# Side-chain swaps in a nanobody against a Fido domain protein

The nanobody covers a largely helical surface of its target, a Fido domain-containing protein from the TACK group of archaea. Exposed aliphatic side chains form the middle of this surface, with charged and polar residues around them. All structures and binding effects described here are computed, and none is measured.

Target sequence: MRVHYLSYEILVNINREITSTYGLAYGILNERALESILETVKYKGSPLKSKKENLAEKAAYLLYELIAQHPFVDGNKRTALIATITFLELNGYQLEFEEKEAEELTIAIGRGKTSYPEVRRWIIGRLKTK

Starting nanobody sequence: QVQLVETGGGLVQAGGSLRLSCVASGGTLSIYAVGWFRQAPGKERDFVAGIFVRLGGTYYQDSVKGRFTISRDNAKNTVYLQMNSLKPEDTAVYYCKALRLGGGKSPSLAPVWGRGTLVTVSS

Computed backbone of the complex, before any changes:
Amino acid sequence: MRVHYLSYEILVNINREITSTYGLAYGILNERALESILETVKYKGSPLKSKKENLAEKAAYLLYELIAQHPFVDGNKRTALIATITFLELNGYQLEFEEKEAEELTIAIGRGKTSYPEVRRWIIGRLKTK
Amino acid sequence: QVQLVETGGGLVQAGGSLRLSCVASGGTLSIYAVGWFRQAPGKERDFVAGIFVRLGGTYYQDSVKGRFTISRDNAKNTVYLQMNSLKPEDTAVYYCKALRLGGGKSPSLAPVWGRGTLVTVSS
Repeated sequence: MRVHYLSYEILVNINREITSTYGLAYGILNERALESILETVKYKGSPLKSKKENLAEKAAYLLYELIAQHPFVDGNKRTALIATITFLELNGYQLEFEEKEAEELTIAIGRGKTSYPEVRRWIIGRLKTK
Repeated sequence: QVQLVETGGGLVQAGGSLRLSCVASGGTLSIYAVGWFRQAPGKERDFVAGIFVRLGGTYYQDSVKGRFTISRDNAKNTVYLQMNSLKPEDTAVYYCKALRLGGGKSPSLAPVWGRGTLVTVSS
């Protein structure tokens, strides 16, 4: 039951891919935040919880913090969502959602209008196995 | 719209090499990443390697690092998996998967899978 994590390089490459695709400015405002988020996500969860619950906690942390800490110049919401989708897929889960739901959630995170537990519940309710 | 076709599978002796190809056609501009997955008999489908198509970042399952190399030829809309130093435990059906950016209703569209190509590594 091994969890596969995103590397710093992969996370930066996701942002580069997104900014190139949408014509957005590329840059990293806070490299330390990126490193801290990627390390801390490894410790989210508990051996007492199911694989699904642990992955949801880790995914929620990644989504929430990449938006809230705004570590890139641009594309933070899209980068966070794509990184979260990629993380879950590496671990055998698909995230199922309507774009409007994801847009509302990611905006709410960015404005400080939602919480980590709410993001976790949002993800748990939308996880599917392949 | 998007279709993926894998080729290059076959029978090979342990220690040998194969190169798999995944050719994409249709609306390929939406593709942001391509991954290889494999499914051994009686097992779930597992991630092998992935590549981000515009800038070329790669990532690998630990068990294949140093043995497998993923690459892309953008002009041919093809992603390759070079598999060296093959072991019997690499025996599986190998699938490519395209991850796509959404335009209006979703940041990503449903992924597209290829039909698979069989790799058998004999001891």

Residues are numbered sequentially along each chain, without an antibody numbering scheme. In the starting model, the binder's CDR2 loop lies along the target helix bearing Ile14 and Glu17, and its CDR3 reaches target Thr21, Tyr22, Leu81 and Glu89. The framework adds contacts with target Arg2, His4 and Leu90.

## Trial 1: F52L, L101V and K105N

The variant with F52L, L101V and K105N is predicted to bind more loosely than the starting design. Binder Phe52 originally packs against target Ile14 and Glu17, Leu101 rests on target Thr21 and Tyr22, and Lys105 only grazes target Glu98. Smaller side chains at 52 and 101 may leave gaps, but the variant has no reliable pose in which to check this. The starting design stays.

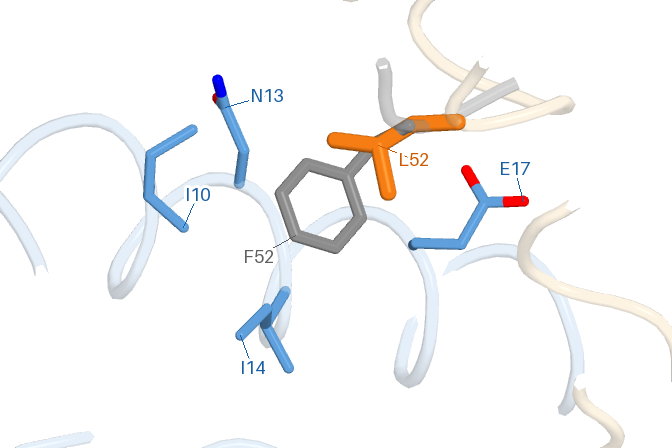
F52L is shown near target Ile10, Asn13, Ile14 and Glu17, with the old side chain gray, the new one orange and target residues blue. Throughout, dashed lines are the polar contacts of just the one model drawn; the discussion ignores those that don't recur across predictions.

## Trial 2: Y32F, L55D and K105G

When Y32F, L55D and K105G are introduced, the predicted complex is about as tight as before. In CDR1, Phe32 keeps the tyrosine's contact with target Ile82 and adds Glu17 and Ile18. In CDR2, Asp55 trades packing on target Arg16 for Asn13 while retaining the backbone hydrogen bond to Glu17. Gly105 forms a backbone hydrogen bond to target Arg78. Gains and losses may cancel, and the swaps are not kept.

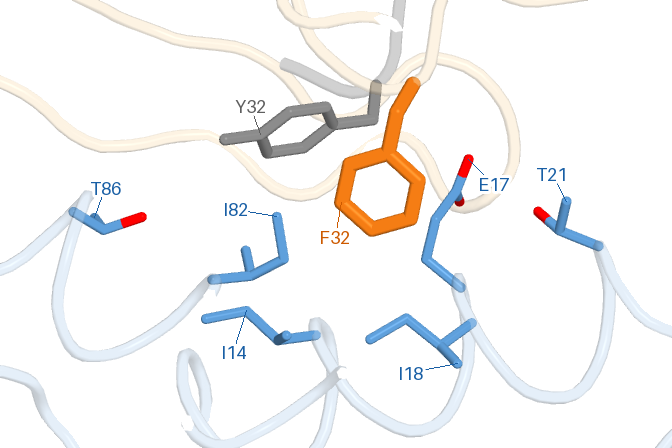
Y32F is shown with target Ile14, Glu17, Ile18, Thr21, Ile82 and Thr86.

## Trial 3: G57S, G104I and P111D

For the G57S, G104I and P111D variant, predicted affinity declines. Binder Gly57, Gly104 and Pro111 lie at the fringe of the interface, brushing target Asn13, Glu99 and Gln94, respectively. These light contacts do not explain the decline, and the variant cannot be placed with confidence. It is set aside.

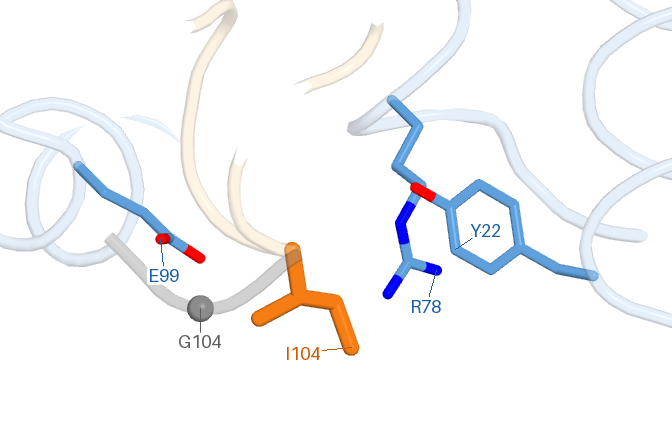
G104I is shown near target Tyr22, Arg78 and Glu99, with the variant laid onto the earlier pose.

## Trial 4: T58S and S108E

With T58S and S108E, interaction with the target is predicted to be disfavoured. Binder Thr58 in CDR2 has no lasting target contact, while Ser108 in CDR3 just reaches target Ile85. A carboxylate beside that hydrophobic residue could be costly, although no dependable pose supports this inference. Neither swap is retained.

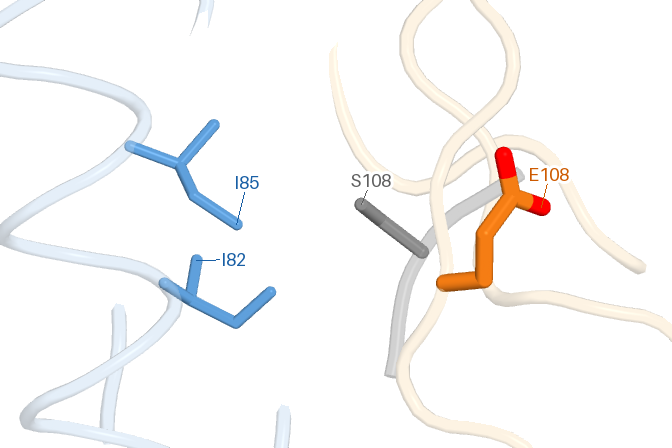
S108E is shown near target Ile82 and Ile85, with the variant laid onto the earlier pose.

## Trial 5: F52I, K105R and P107V

Combining F52I, K105R and P107V is expected to loosen binding. The swaps remove the binder's aromatic ring from target Ile14 and Glu17 and replace the proline resting on target Leu81, while position 105 keeps its charge. The new pose is uncertain, but shape may matter here as well as hydrophobicity. The starting design remains the best so far.

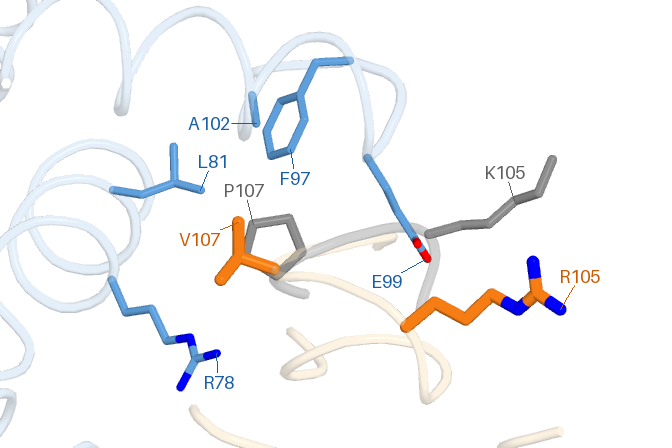
P107V and K105R are shown with target Arg78, Leu81, Phe97, Glu99 and Ala102.

## Trial 6: F52L, G104R and P107E

When F52L, G104R and P107E are introduced, the modelled complex is weaker. Binder position 52 again loses its ring, and a charged residue replaces the proline against hydrophobic target Leu81. Arg104 might be expected to pair with nearby target Glu99, but no trustworthy pose emerges to show this. The swaps are dropped.

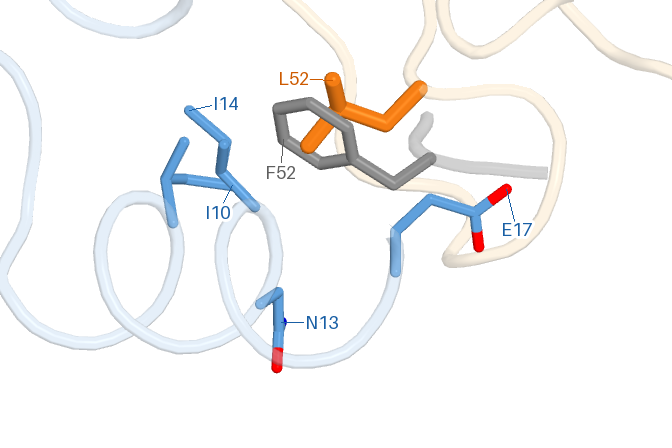
F52L is shown with target Ile10, Asn13, Ile14 and Glu17.

## Trial 7: L101M, G102P and S106G

For the L101M, G102P and S106G variant, predicted affinity improves greatly. Binder Gly102 had made a backbone hydrogen bond to target Tyr22, whereas Pro102 packs against Leu81 and Ile82. Met101 touches target Ile18, Thr21, Tyr22 and Ile82 only lightly, and Gly106 gives up the serine's faint contact with Glu99. Proline may help by covering hydrophobic surface and stiffening CDR3, though its effect is not isolated.

The pose also shifts. Binder Tyr32 gains a hydrogen bond to target Thr86 and binder Glu44 a salt bridge to target Lys51, while the bridge from binder Asp62 to target Arg2 is lost. All three swaps are carried forward.

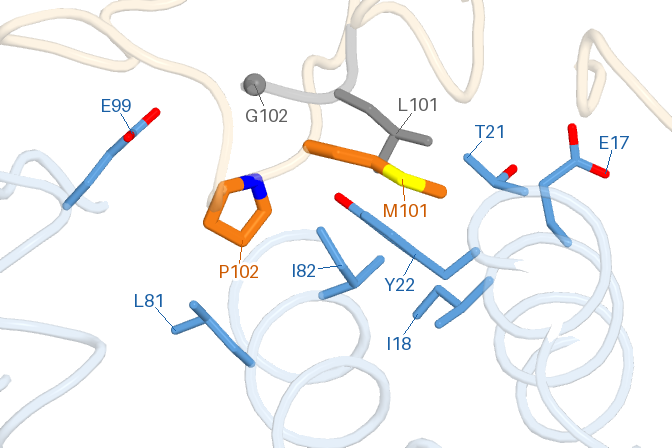
L101M and G102P are shown with target Glu17, Ile18, Thr21, Tyr22, Leu81 and Ile82.

## Trial 8: Y32L, F52R and Y59F

With Y32L, F52R and Y59F, the interaction is predicted to be strongly disfavoured relative to the trial 7 design. Binder Leu32 cannot supply the tyrosine's hydrogen bond to target Thr86, and Arg52 brings a charge to the site over target Ile14. Tyr59, which rests on target Ile10, loses its hydroxyl. No credible pose distinguishes these possible costs, and the variant is discarded.

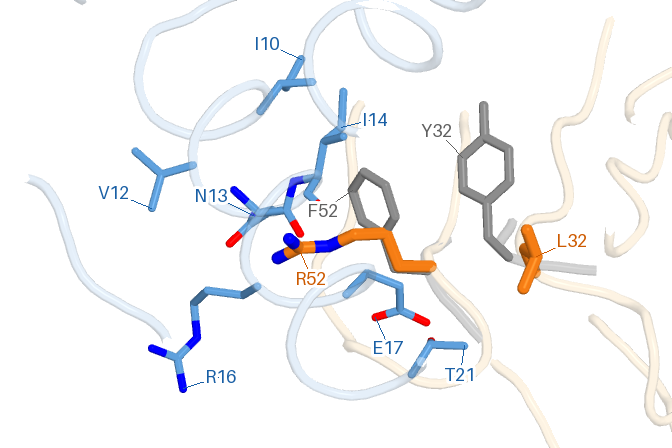
F52R and Y32L are shown near target Ile10, Asn13, Ile14, Glu17 and Thr21, with the variant laid onto the earlier pose.

## Trial 9: L55G, M101L and G106S

The L55G, M101L and G106S variant is predicted to bind far more loosely than the best design so far. Binder Leu55 lies across target Arg16, Glu17 and Ser20, and glycine has no side chain to cover them. The other swaps restore starting residues at CDR3 positions with little or no contact. Lost CDR2 packing is a plausible cause, but the pose is unresolved. The trial 7 design stands.

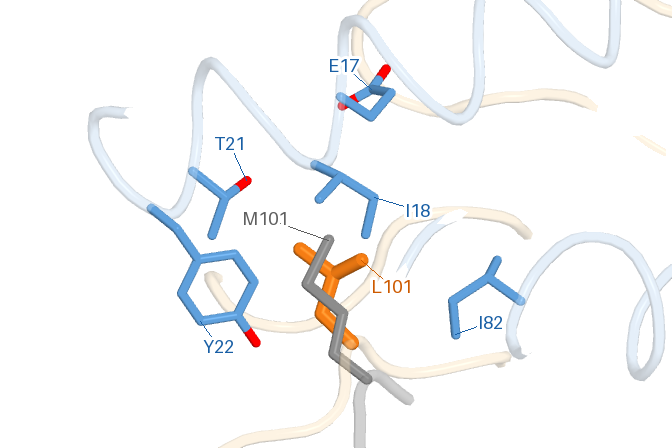
M101L is shown with target Glu17, Ile18, Thr21, Tyr22 and Ile82.

## Trial 10: Y32E, F52H and G106S

When Y32E, F52H and G106S are introduced, the predicted complex is much weaker and has no well-defined pose. Binder Glu32 puts a charge where tyrosine met target Ile82, and His52 offers a smaller, more polar ring to target Ile14. Both may suit this hydrophobic patch poorly, whereas position 106 had no stable contact to lose. None of the swaps is kept.

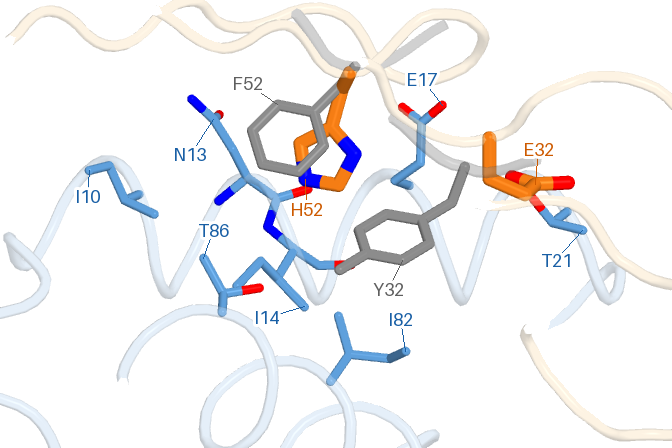
F52H and Y32E are shown near target Ile14, Glu17, Ile82 and Thr86, with the variant laid onto the earlier pose.

## Trial 11: I31D, G104P and P111D

For the I31D, G104P and P111D variant, computed affinity rises sharply. Binder Pro104 packs against target Tyr22, replacing the glycine's backbone hydrogen bond to Glu99. Proline often sits well on an aromatic ring and may further restrain CDR3. Asp31 makes a light new contact with target Thr21, and Asp111 only brushes Gln94, on which the proline had packed.

The pose shifts again. Binder Phe37 now meets target Glu89, Tyr59 meets Thr86, and Gln61 hydrogen-bonds to the Leu90 backbone. Binder Tyr32 lets go of target Ile82 and Thr86, and Glu44 of Lys51. The gain cannot be assigned to one swap, and all three are carried forward.

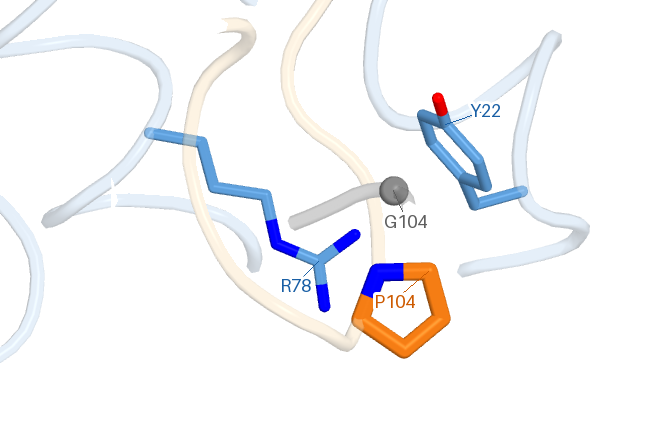
G104P is shown with target Tyr22 and Arg78, with the old binder laid onto the new pose.

## Trial 12: G57S and M101L

With G57S and M101L, the interaction is predicted to be favoured over that of the trial 11 design. Binder Gly57 only grazed target Asn13, whereas Ser57 packs against Asn13 and Glu17 and hydrogen-bonds to Glu17 through both backbone and side chain. Binder Gly56 also bonds to Glu17, as Val53 and Arg54 cease to. Leu101 keeps the methionine's contacts with target Glu17, Tyr22 and Ile82 but loses Ile18.

The serine hydroxyl, a good partner for a carboxylate, is the likelier source of the gain. Both swaps appeared earlier in combinations predicted to be weaker, so those results did not rule them out individually. This variant becomes the best design so far.

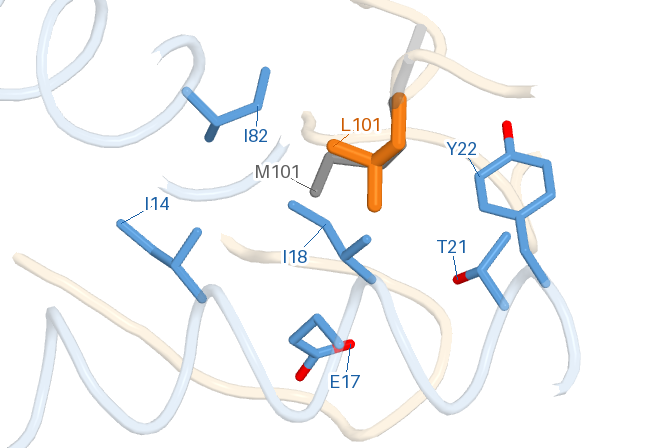
M101L is shown with target Ile14, Glu17, Ile18, Thr21, Tyr22 and Ile82.

## Trial 13: R54A and S57E

Combining R54A and S57E is expected to loosen binding a great deal. Binder Glu57 hydrogen-bonds to target Asn13, but loses the serine's bonds to Glu17 and sits near the like charge of target Glu9. Ala54 makes a backbone bond to Glu17 but gives up the arginine's packing on Ser20 and Thr21. Binder Gly56 also releases target Glu17, and Arg45 releases Lys130. Repulsion and lost packing may both contribute, and the trial 12 design stays.

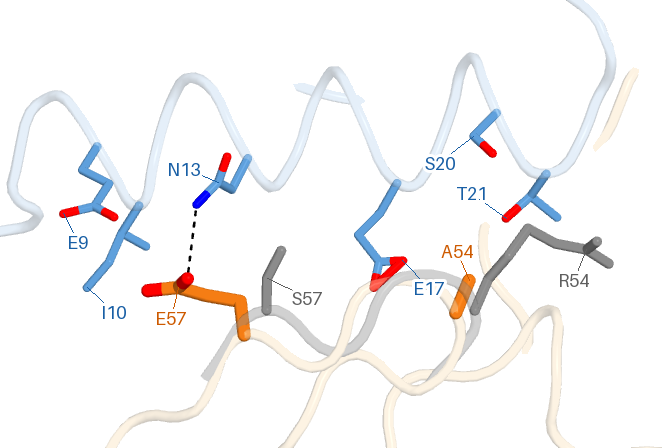
S57E and R54A are shown with target Glu9, Asn13, Glu17, Ser20 and Thr21.

## Trial 14: R54K, L55S and P104G

When R54K, L55S and P104G are introduced, the modelled complex is far weaker. Binder Lys54 preserves the charge beside target Ser20 and Thr21, but Ser55 offers less surface to Arg16 and Glu17, and Gly104 removes the ring that lay on Tyr22. Both loops may lose packing, although the variant yields no reliable pose. It is not carried forward.

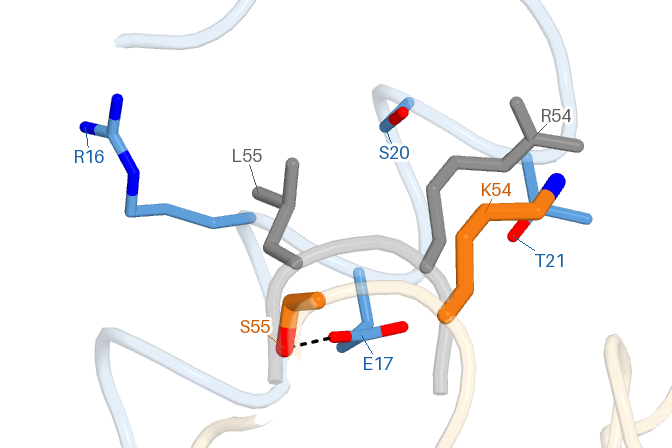
L55S and R54K are shown with target Arg16, Glu17, Ser20 and Thr21.

## Trial 15: F52M, P104Y and G106N

For the F52M, P104Y and G106N variant, predicted affinity falls steeply. Binder Phe52 now spans target Ile14, Glu17 and Ile82, a site that flexible methionine may fill less well. Bulky Tyr104 replaces the compact proline on target Tyr22, and Asn106 replaces a glycine that skims Glu99. With the pose uncertain, the cause remains open, and the swaps are dropped.

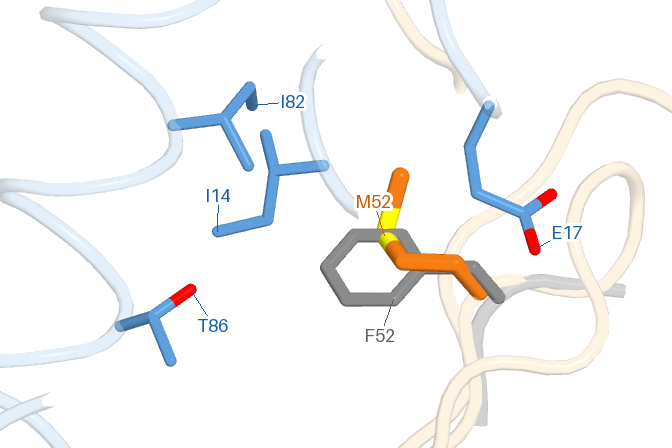
F52M is shown with target Ile14, Glu17, Ile82 and Thr86, with the variant laid onto the earlier pose.

## Trial 16: V53K and L55R

With V53K and L55R, the interaction is expected to be strongly disfavoured. Binder Val53 only brushes target Glu17, while Leu55 covers Arg16, Glu17 and Ser20. Positive charges might seem suited to Glu17, but they could also be repelled by Arg16. No convincing pose is available to test this, and the best design so far is unchanged.

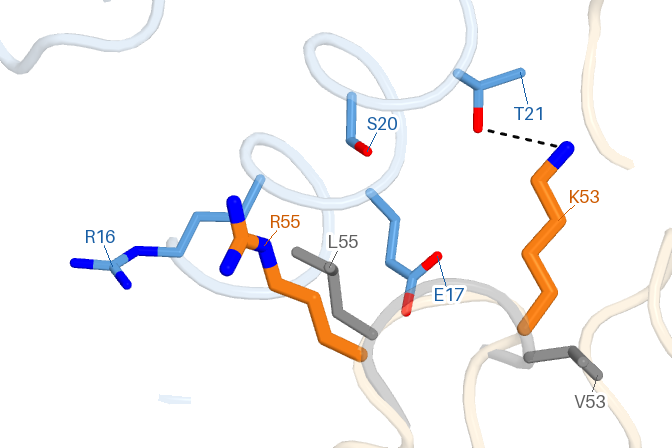
L55R and V53K are shown with target Arg16, Glu17, Ser20 and Thr21.

## Trial 17: F52I, V53Y and L55I

The F52I, V53Y and L55I variant is predicted to bind far more loosely. The swaps take the binder's ring away from target Ile14 and Ile82, add bulk beside Glu17, and move the side-chain branch point at position 55, next to target Arg16. The CDR2 segment stays largely hydrophobic, which suggests a problem of shape, but its placement is unreliable. The variant is set aside.

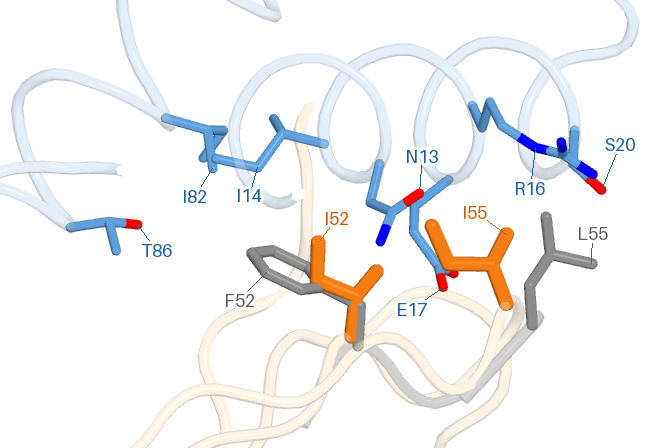
F52I and L55I are shown near target Ile14, Arg16, Glu17, Ser20 and Ile82, with the variant laid onto the earlier pose.

## Trial 18: F52Y, V53I and L55K

When F52Y, V53I and L55K are introduced, the predicted complex is much weaker. Binder Tyr52 keeps the phenylalanine's packing and adds a hydrogen bond to target Thr86, but Lys55 places a positive charge near target Arg16. Backbone bonds to target Glu17 pass from binder Gly56 and Ser57 to Ile53 and Arg54, and binder Asp31 leaves target Thr21. Repulsion and the rearranged bonds may outweigh the added contact, so the swaps are not kept.

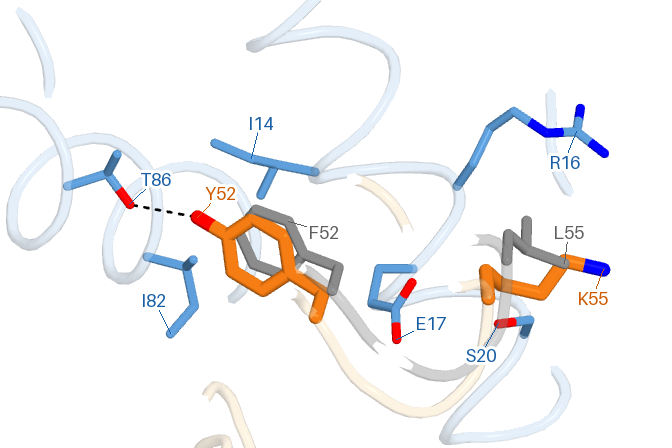
F52Y and L55K are shown with target Ile14, Arg16, Glu17, Ser20, Ile82 and Thr86.

## The final design

The best design overall comes from trial 12. It differs from the start by I31D, G57S, G102P, G104P, S106G and P111D, with position 101 back at leucine. It is predicted to bind far better than the starting design, and its interface is modelled with confidence.

Final nanobody sequence: QVQLVETGGGLVQAGGSLRLSCVASGGTLSDYAVGWFRQAPGKERDFVAGIFVRLGSTYYQDSVKGRFTISRDNAKNTVYLQMNSLKPEDTAVYYCKALRLPGPKGPSLADVWGRGTLVTVSS

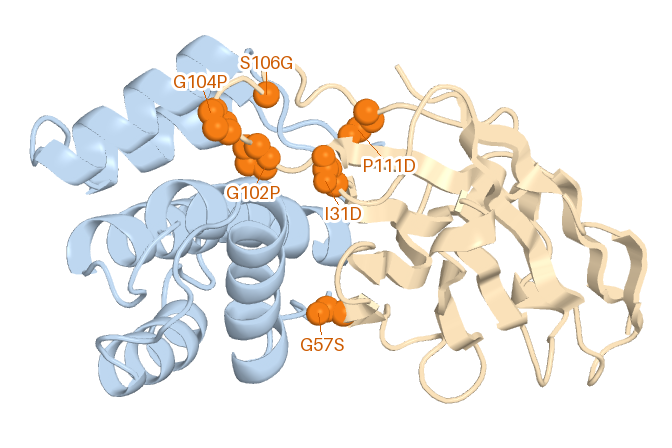
The whole final complex is shown with the target pale blue, the binder pale orange and the side chains that differ from the start as orange spheres.

## What the target wants from a binder

The predictions favour hydrophobic cover for target Ile14 and Ile82, with hydrogen-bond donors gathered around target Glu17. In CDR2, this means phenylalanine at 52, leucine at 55 and a small hydroxyl side chain at 57, with Arg54 lying along target Ser20 and Thr21. Every variant that replaces Phe52 is predicted to be weaker, although each carries other swaps too.

In CDR3, the predictions favour compact nonpolar residues: Leu101 against target Glu17 and Ile82, Pro102 against Arg78 and Ile82, and Pro104 against Tyr22. Binder Leu99, Leu109, Tyr59 and Phe47 extend the packing to target Ile85, Phe97, Ile10 and Leu90, respectively. Polar contacts hold the edges, including salt bridges from binder Lys97 to target Glu89 and from binder Asp62 to target Arg2, and a backbone bond from binder Arg45 to target Lys130.

The changes to avoid, on these predictions, are a positive charge at 55 beside target Arg16, a negative charge at 57 near target Glu9, and loss of the ring at 52 or the proline at 104. Because the swaps are all tested in groups, these preferences are inferences about combinations and are less certain for any single residue.